Designing a minibinder for a plasmid stabilization system protein

The target is a plasmid stabilization system protein from the Terrabacteria group.

Target sequence: MTFQVEITPIAEAQIEQAYRWYRERNPEFADRWFRGLMNTIATLQEKPQRCALAVEHEIFPEEVRQLLYGKAKNVYRVLFAIRDDTVYVLYVRHSSQAPLTLNDVEELRGGI

Starting binder sequence: MKKLLEMLKEMEDFAEKSLASGKITRSSKSKFFNEMMAMYDKMSEEASGDEDESEYVSREFTRLFVRFYLEFQSKVAKAQ

Predicted complex (target, then binder):
């Protein structure tokens, strides 16, 4: 079964923030990083259930899985949910960031 | 800012035309995204020295790149 892959506005903003940070320092690396990230995300079209549950999965009302991308100090956690035939990439976070909390989710969704 | 908006429209038109054209292969996908990155270099240079314009271009480029990457990937998968 082949899944559709969609990236949420929150995850897109997180990708943009990382890409901009890299571009300011090393544009050639930044471009390779971005393409590599998108290639890795695109693999979720096949067998997305192969990915383990995210460390913080219990804070979500649904199964949230994680896919790792990168090497050494540039490892990112791609957090996603499977809904019918579609994978929704919910968050893209650097591995040094603490696991998400309910408060973090509320702030990212623009909760008051 | 008018020039940046024109450049963004050109990038979007280029992407839509590329998706509509012929057979989408791994090679044609790679060539397309090399060109998108080259277009982004020019927009970044145009926005250089203006933090608001640079942030705007970065966000708009990211949105287009993500959208078209997934659309191209979907077409490559269907063609195989």
């Amino acid at each position: 079964m082949t899944f559709q892959v969609e990236i949420t506005p929150i995850a897109e903003a997180q990708i943009e923030q990382a890409y901009r940070w890299y571009r300011e320092r090393n544009p050639e690396f930044a471009d390779r990083w971005f393409r590599g990230l998108m290639n890795t995300i695109a693999t979720l079209q096949e067998k997305p259930q192969r990915c383990a549950l995210a460390v913080e999965h219990e804070i979500f009302p649904e199964e949230v899985r994680q896919l790792l991308y990168g090497k050494a100090k540039n490892v990112y956690r791609v957090l996603f949910a499977i809904r019918d035939d579609t994978v929704y990439v919910l968050y893209v976070r650097h591995s040094s960031q603490a696991p998400l909390t309910l408060n973090d989710v509320e702030e990212l969704r623009g909760g008051i | 800012m008018k020039k940046l908006l024109e450049m963004l429209k050109e990038m979007e038109d280029f992407a839509e035309k590329s998706l509509a054209s012929g057979k989408i292969t791994r090679s044609s996908k790679s060539k397309f995204f090399n060109e998108m990155m080259a277009m982004y270099d020019k927009m970044s240079e145009e926005a250089s020295g203006d933090e608001d314009e640079s942030e705007y271009v970065s966000r708009e480029f990211t949105r287009l790149f993500v959208r078209f990457y997934l659309e191209f990937q979907s077409k490559v998968a269907k063609a195989q």

Every structure and outcome here is a computed prediction, with nothing measured in a laboratory.

1. We begin with Ser58→Glu, Tyr69→Arg, Leu70→Pro and Gln73→Arg in the starting binder, our first reference. On the target, these residues touch, respectively, Glu16; Met38 and Asn39; Val5, Ile7 and Met38; and Ala42. Predicted affinity falls sharply. No reliable binding arrangement emerges. Proline may disrupt the binder's third helix, though any of the four could contribute.

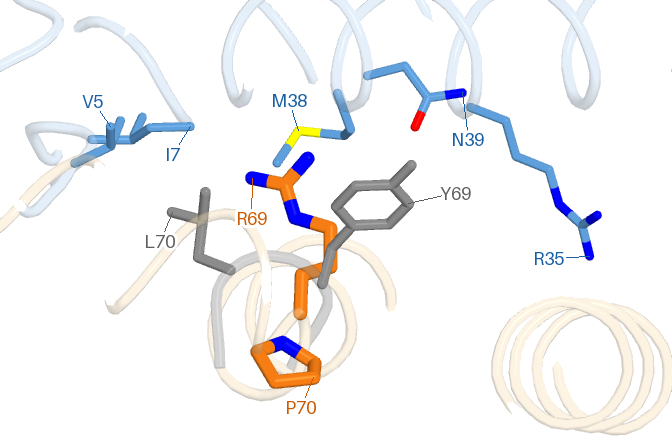
Tyr69→Arg and Leu70→Pro are overlaid on the reference, old side chains gray and new ones orange, with target Val5, Ile7, Met38 and Asn39 in blue. These views use one predicted model apiece and draw its polar contacts as dashes; the description keeps to bonds found in a majority of the models.

2. Phe61→Arg and Tyr69→Ile replace one ring lying against target Tyr19 and another that contacts target Met38 and hydrogen-bonds to Asn39. They yield a binder predicted to grip far less firmly than the reference. Its placement is uncertain, but losing both rings plausibly undermines nonpolar packing.

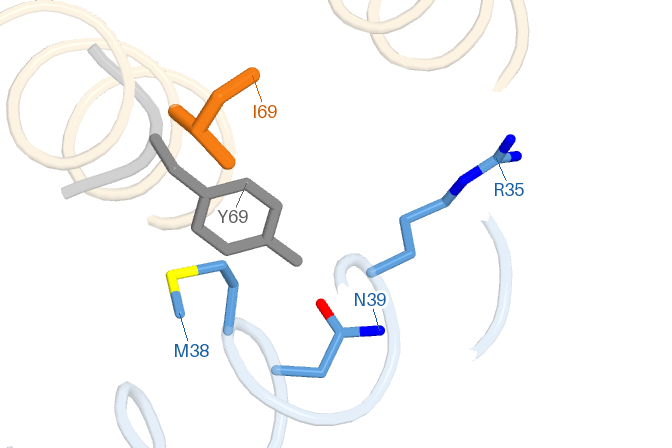
Tyr69→Ile is shown with target Arg35, Met38 and Asn39.

3. Leu70→Met changes the leucine on the target's Val5, Ile7 and Met38 patch, and Ala77→His changes an alanine grazing target Gln45. This binder is modelled to engage less tightly than the reference. Histidine reaches target Thr2, Gln45 and Glu46, hydrogen-bonding to the last, while methionine trades target Ile7 for Ala42, perhaps a poorer fit.

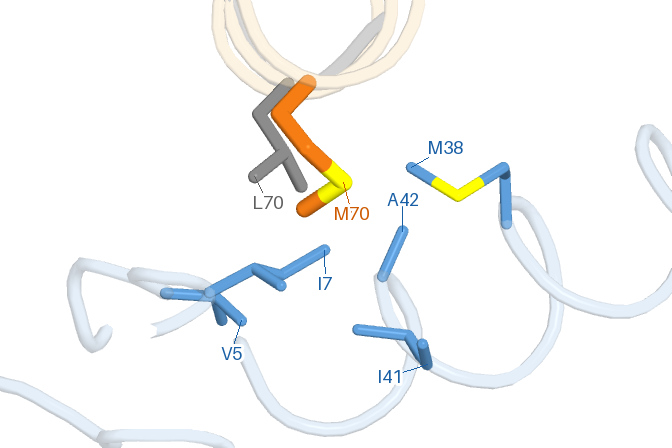
Leu70→Met is shown with target Val5, Ile7, Met38 and Ala42.

4. Next come Ser30→Gly, Arg59→Lys, Arg63→His and Leu70→Ile, at positions facing target Arg35, Glu16, Glu12 and that same patch, respectively. The binder is expected to bind less tightly. All four keep those partners, and histidine adds a hydrogen bond to target Glu12, so the contacts leave the decline unexplained.

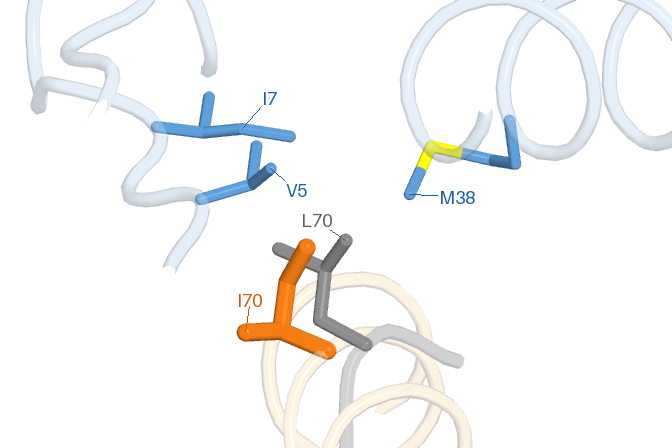
Leu70→Ile is shown with target Val5, Ile7 and Met38.

5. Glu55→Leu and Gln73→Ser alter residues resting on target Arg20 and Ala42. Predicted affinity improves, and this design becomes the reference. Leucine stays against target Arg20, perhaps suiting its hydrocarbon stem, while serine only brushes target Ala42 and Gln45. Binder Lys29 also gains a hydrogen bond to target Asn39. We cannot credit either substitution alone.

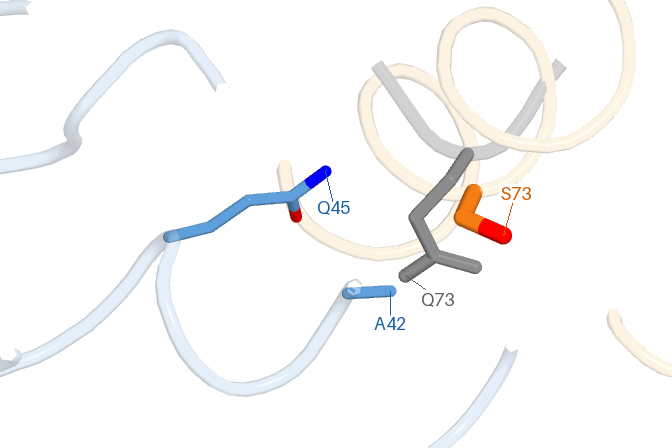
Gln73→Ser is shown with target Ala42 and Gln45.

6. Ser58→Tyr, Phe61→Leu and Phe65→Met replace a serine hydrogen-bonded to target Glu16 and rings against target Tyr19 and Phe34. The resulting binder has a much weaker predicted grip. Tyrosine lies against target Arg20 and Arg23, methionine keeps Phe34, and leucine finds no lasting partner. The lost hydrogen bond and aromatic packing are both plausible causes.

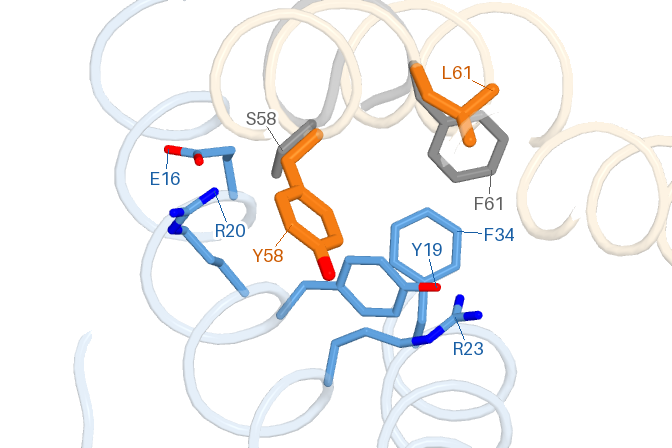
Ser58→Tyr and Phe61→Leu are shown with target Glu16, Tyr19, Arg20 and Arg23.

7. Now consider Glu6→Lys, Arg59→Lys and Ser74→Tyr. The glutamate has no regular target partner, the arginine touches target Glu16 near Arg20, and the serine skims target Gln45. This binder is predicted to engage more tightly, so all three carry forward. Tyrosine covers target Thr2, Phe3 and Gln4, while binder Lys59 keeps its contact without approaching target Arg20. Broader packing and less charge repulsion may both help.

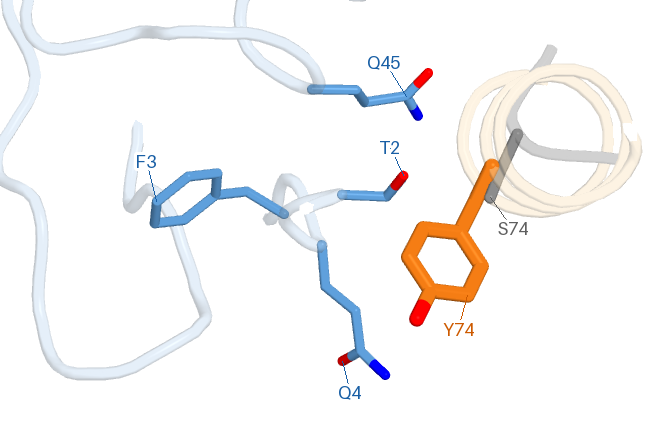
Ser74→Tyr is shown with target Thr2, Phe3, Gln4 and Gln45.

8. Phe61→Met, Phe65→Tyr and Tyr74→Phe change three rings, which touch target Tyr19 and Phe34, Phe34 and Met38, and Thr2 through Gln4, respectively. Binding is expected to be far weaker. Binder positions 65 and 74 keep their partners, but methionine makes no stable contact. That loss is a likely cause, though burying the new hydroxyl at 65 could also cost.

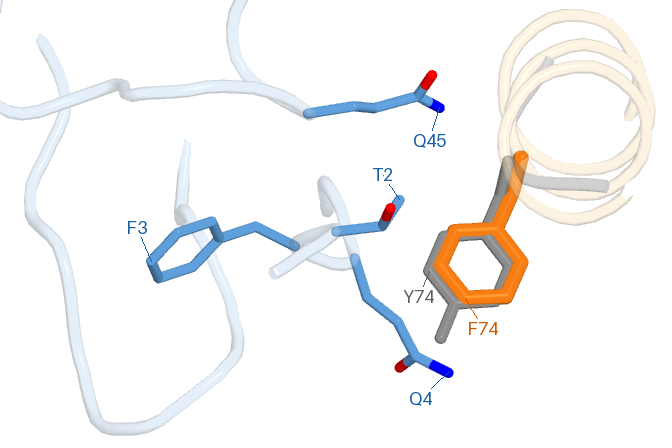
Tyr74→Phe is shown with target Thr2, Phe3, Gln4 and Gln45.

9. This design combines Met37→Ala, Tyr40→Trp, Leu55→Met and Phe65→Glu. The old residues touch, respectively, target Asp31 and Phe34; Tyr19 and Arg23; Arg20; and Phe34 and Met38. Computed affinity drops steeply from the reference. Alanine and tryptophan disengage, while methionine keeps its partner. Glutamate forms a salt bridge with target Arg35, apparently too little to repay the lost packing.

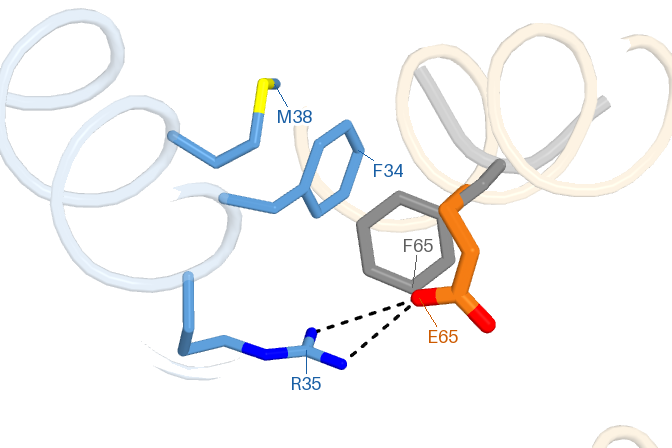
Phe65→Glu is shown with target Phe34, Arg35 and Met38.

10. Met37→Phe, Arg63→Ser, Tyr74→Phe and Ala77→Leu come together. The old residues meet target Asp31 and Phe34; Glu12; Thr2 through Gln4; and, faintly, Thr2, Gln45 and Glu46. The result is predicted to grip more firmly and becomes the reference. Binder Phe37 adds target Arg35, binder Phe74 touches target Thr2, Gln4 and Gln45, and leucine settles against target Glu46. Serine only grazes target Glu12. Fuller packing may explain the shared gain.

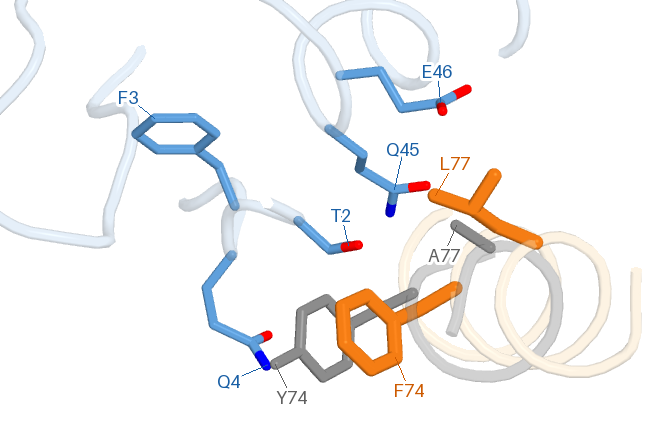
Tyr74→Phe and Ala77→Leu are shown with target Thr2, Gln4, Gln45 and Glu46.

11. Take Tyr69→Lys, Leu70→Ile and Phe74→Leu. The tyrosine spans target Arg35, Met38 and Asn39, the leucine occupies the nonpolar patch, and the phenylalanine meets target Thr2, Gln4 and Gln45. This binder is modelled to engage far less tightly. Its contacts cannot be assigned reliably, but removing two broad rings probably sacrifices packing.

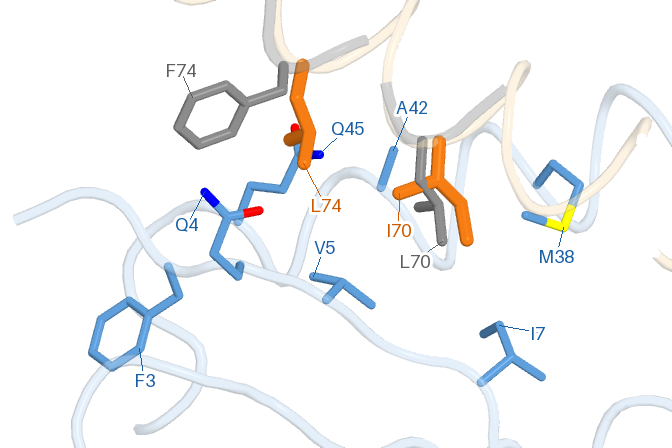
Leu70→Ile and Phe74→Leu are overlaid on the reference beside target Gln4, Val5, Ile7, Met38 and Gln45.

12. Lys29→Pro, Thr62→Asp and Ser73→Asp replace a lysine brushing target Asn39, a threonine against target Glu16 and Phe34, and a serine skimming target Ala42 and Gln45. Much looser binding is expected. No dependable complex appears. Proline may distort the binder's second helix, and aspartate at 62 may repel target Glu16.

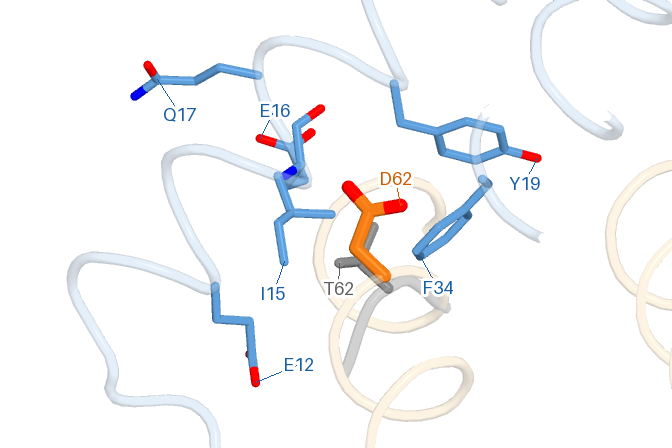
Thr62→Asp is overlaid on the reference beside target Glu12, Ile15, Glu16 and Phe34.

13. Here we have Ser30→Thr, Asp41→Gly, Ser44→Asn and Leu70→Ala. The old residues, in order, hydrogen-bond to target Arg35, form a salt bridge with target Arg23, graze that same arginine and fill the nonpolar patch. Predicted affinity is greatly diminished. The binder sits differently, with threonine on target Glu6, alanine on target Tyr19 and the other two disengaged. This suggests that the lost contacts help set its orientation.

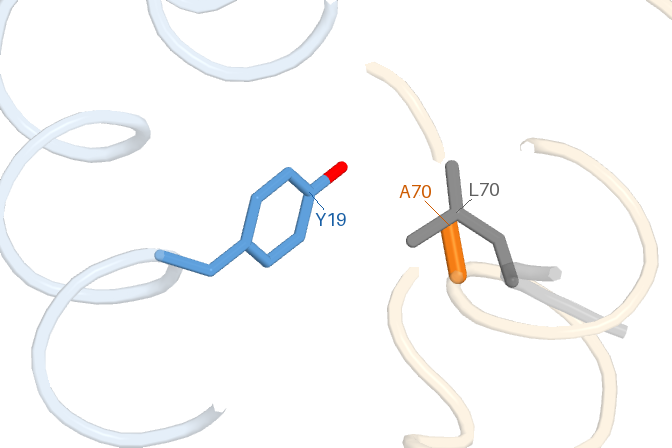
Leu70→Ala is shown near target Tyr19, with the reference binder overlaid on this design's pose.

14. Ser58→Trp and Phe65→Tyr alter the hydrogen-bond partner of target Glu16 and the ring on target Phe34 and Met38. They yield a far weaker modelled grip. Tyrosine keeps both neighbours, while tryptophan spreads over target Glu16, Tyr19 and Arg20 without the hydrogen bond. Binder Tyr40 loses target Tyr19, which suggests crowding.

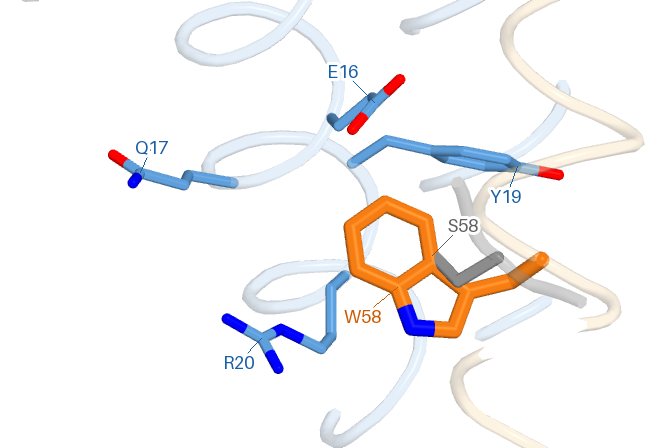
Ser58→Trp is shown with target Glu16, Tyr19 and Arg20.

15. Ser63→Met changes a residue lightly touching target Glu12, and Phe65→Glu again changes the ring on target Phe34 and Met38. The binder is predicted to engage much less tightly than the reference. It has no well-defined placement. As in design 9, a charge probably suits this nonpolar surface poorly, although neither design isolates it.

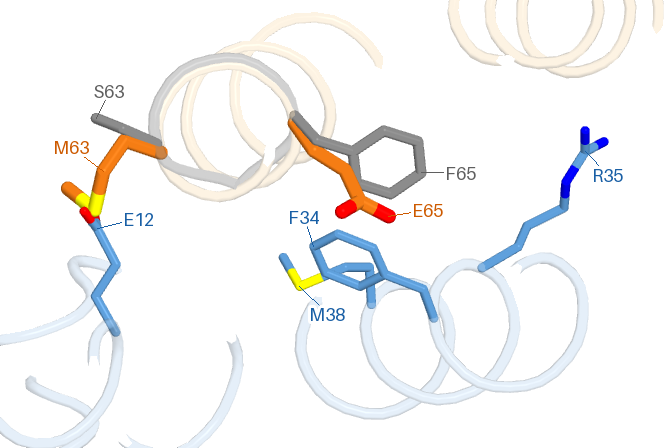
Phe65→Glu and Ser63→Met are overlaid on the reference beside target Glu12, Phe34, Arg35 and Met38.

16. Phe37→Met and Thr62→Ile replace the ring on target Asp31, Phe34 and Arg35 and the threonine on target Glu16 and Phe34. The binder is expected to bind less tightly. Methionine gives up target Arg35 and isoleucine adds target Ile15, while binder Phe61 loses target Tyr19. Disturbed packing nearby may outweigh the added contact.

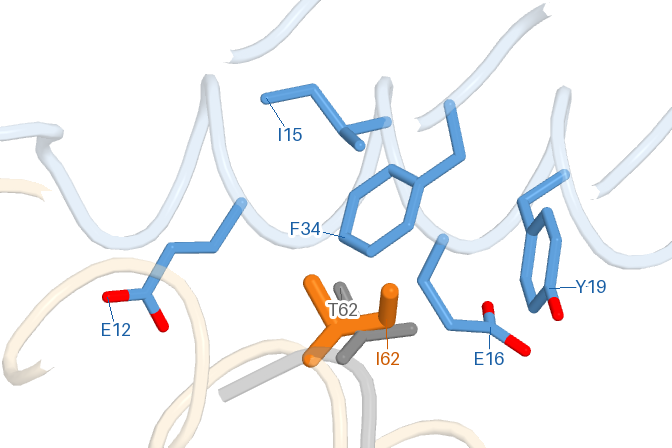
Thr62→Ile is shown with target Ile15, Glu16, Tyr19 and Phe34.

17. Tyr69→Leu and Leu77→Lys change the ring spanning target Arg35, Met38 and Asn39 and the leucine against target Glu46. Predicted affinity declines from the reference. Lysine touches target Glu46 without forming a salt bridge, and the new leucine reaches only target Met38. Losing tyrosine's reach and hydrogen bond probably matters, even though binder Lys29 now bonds to target Asn39.

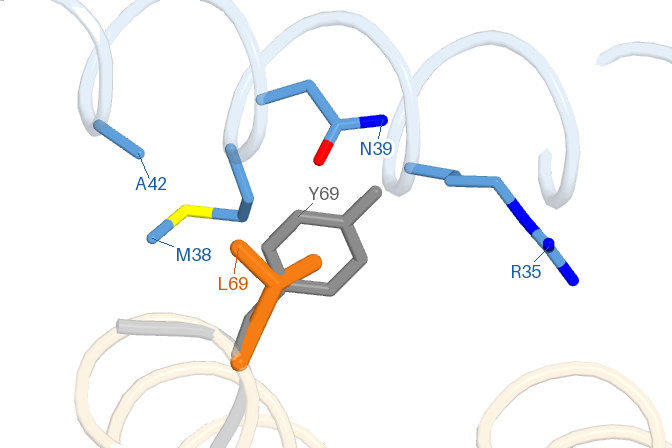
Tyr69→Leu is shown with target Arg35, Met38, Asn39 and Ala42.

Design 10 is the best overall, with much stronger predicted binding than the start. It carries Glu6→Lys, Met37→Phe, Glu55→Leu, Arg59→Lys, Arg63→Ser, Gln73→Ser, Ser74→Phe and Ala77→Leu.

Final binder sequence: MKKLLKMLKEMEDFAEKSLASGKITRSSKSKFFNEMFAMYDKMSEEASGDEDESLYVSKEFTSLFVRFYLEFSFKVLKAQ

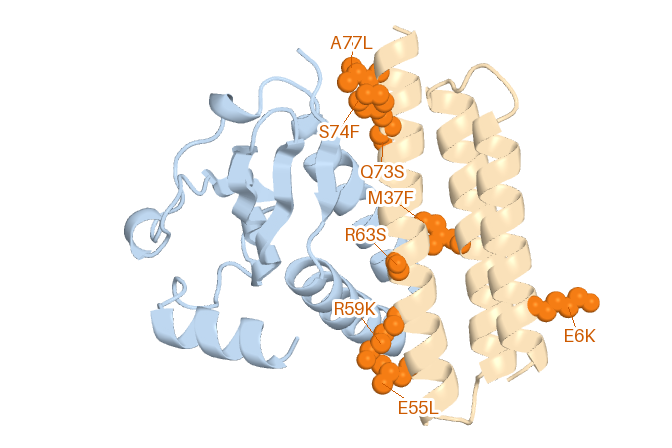
The final complex shows the target in pale blue and the binder in pale orange, with side chains that differ from the start as orange spheres.

So what does this target want? The predictions favor a nonpolar face on the binder's third helix: phenylalanines at 61 and 65, valine at 66 and leucine at 70, covering target Val5, Ile7, Tyr19, Phe34 and Met38. They favor extending that face with aromatic rings at binder positions 37, 40 and 74 and leucines at 55 and 77. Around it, binder Ser58 and Tyr69 hydrogen-bond to target Glu16 and Asn39, binder Ser30 and Asn34 bond to target Arg35, and binder Asp41 pairs with target Arg23.

They disfavor designs with helix prolines, bulky rings at 58, acidic residues at 62 or 65, lost rings at 61 or 69, or replacements for leucine at 70. Because the substitutions always come in groups, each of these preferences remains an inference.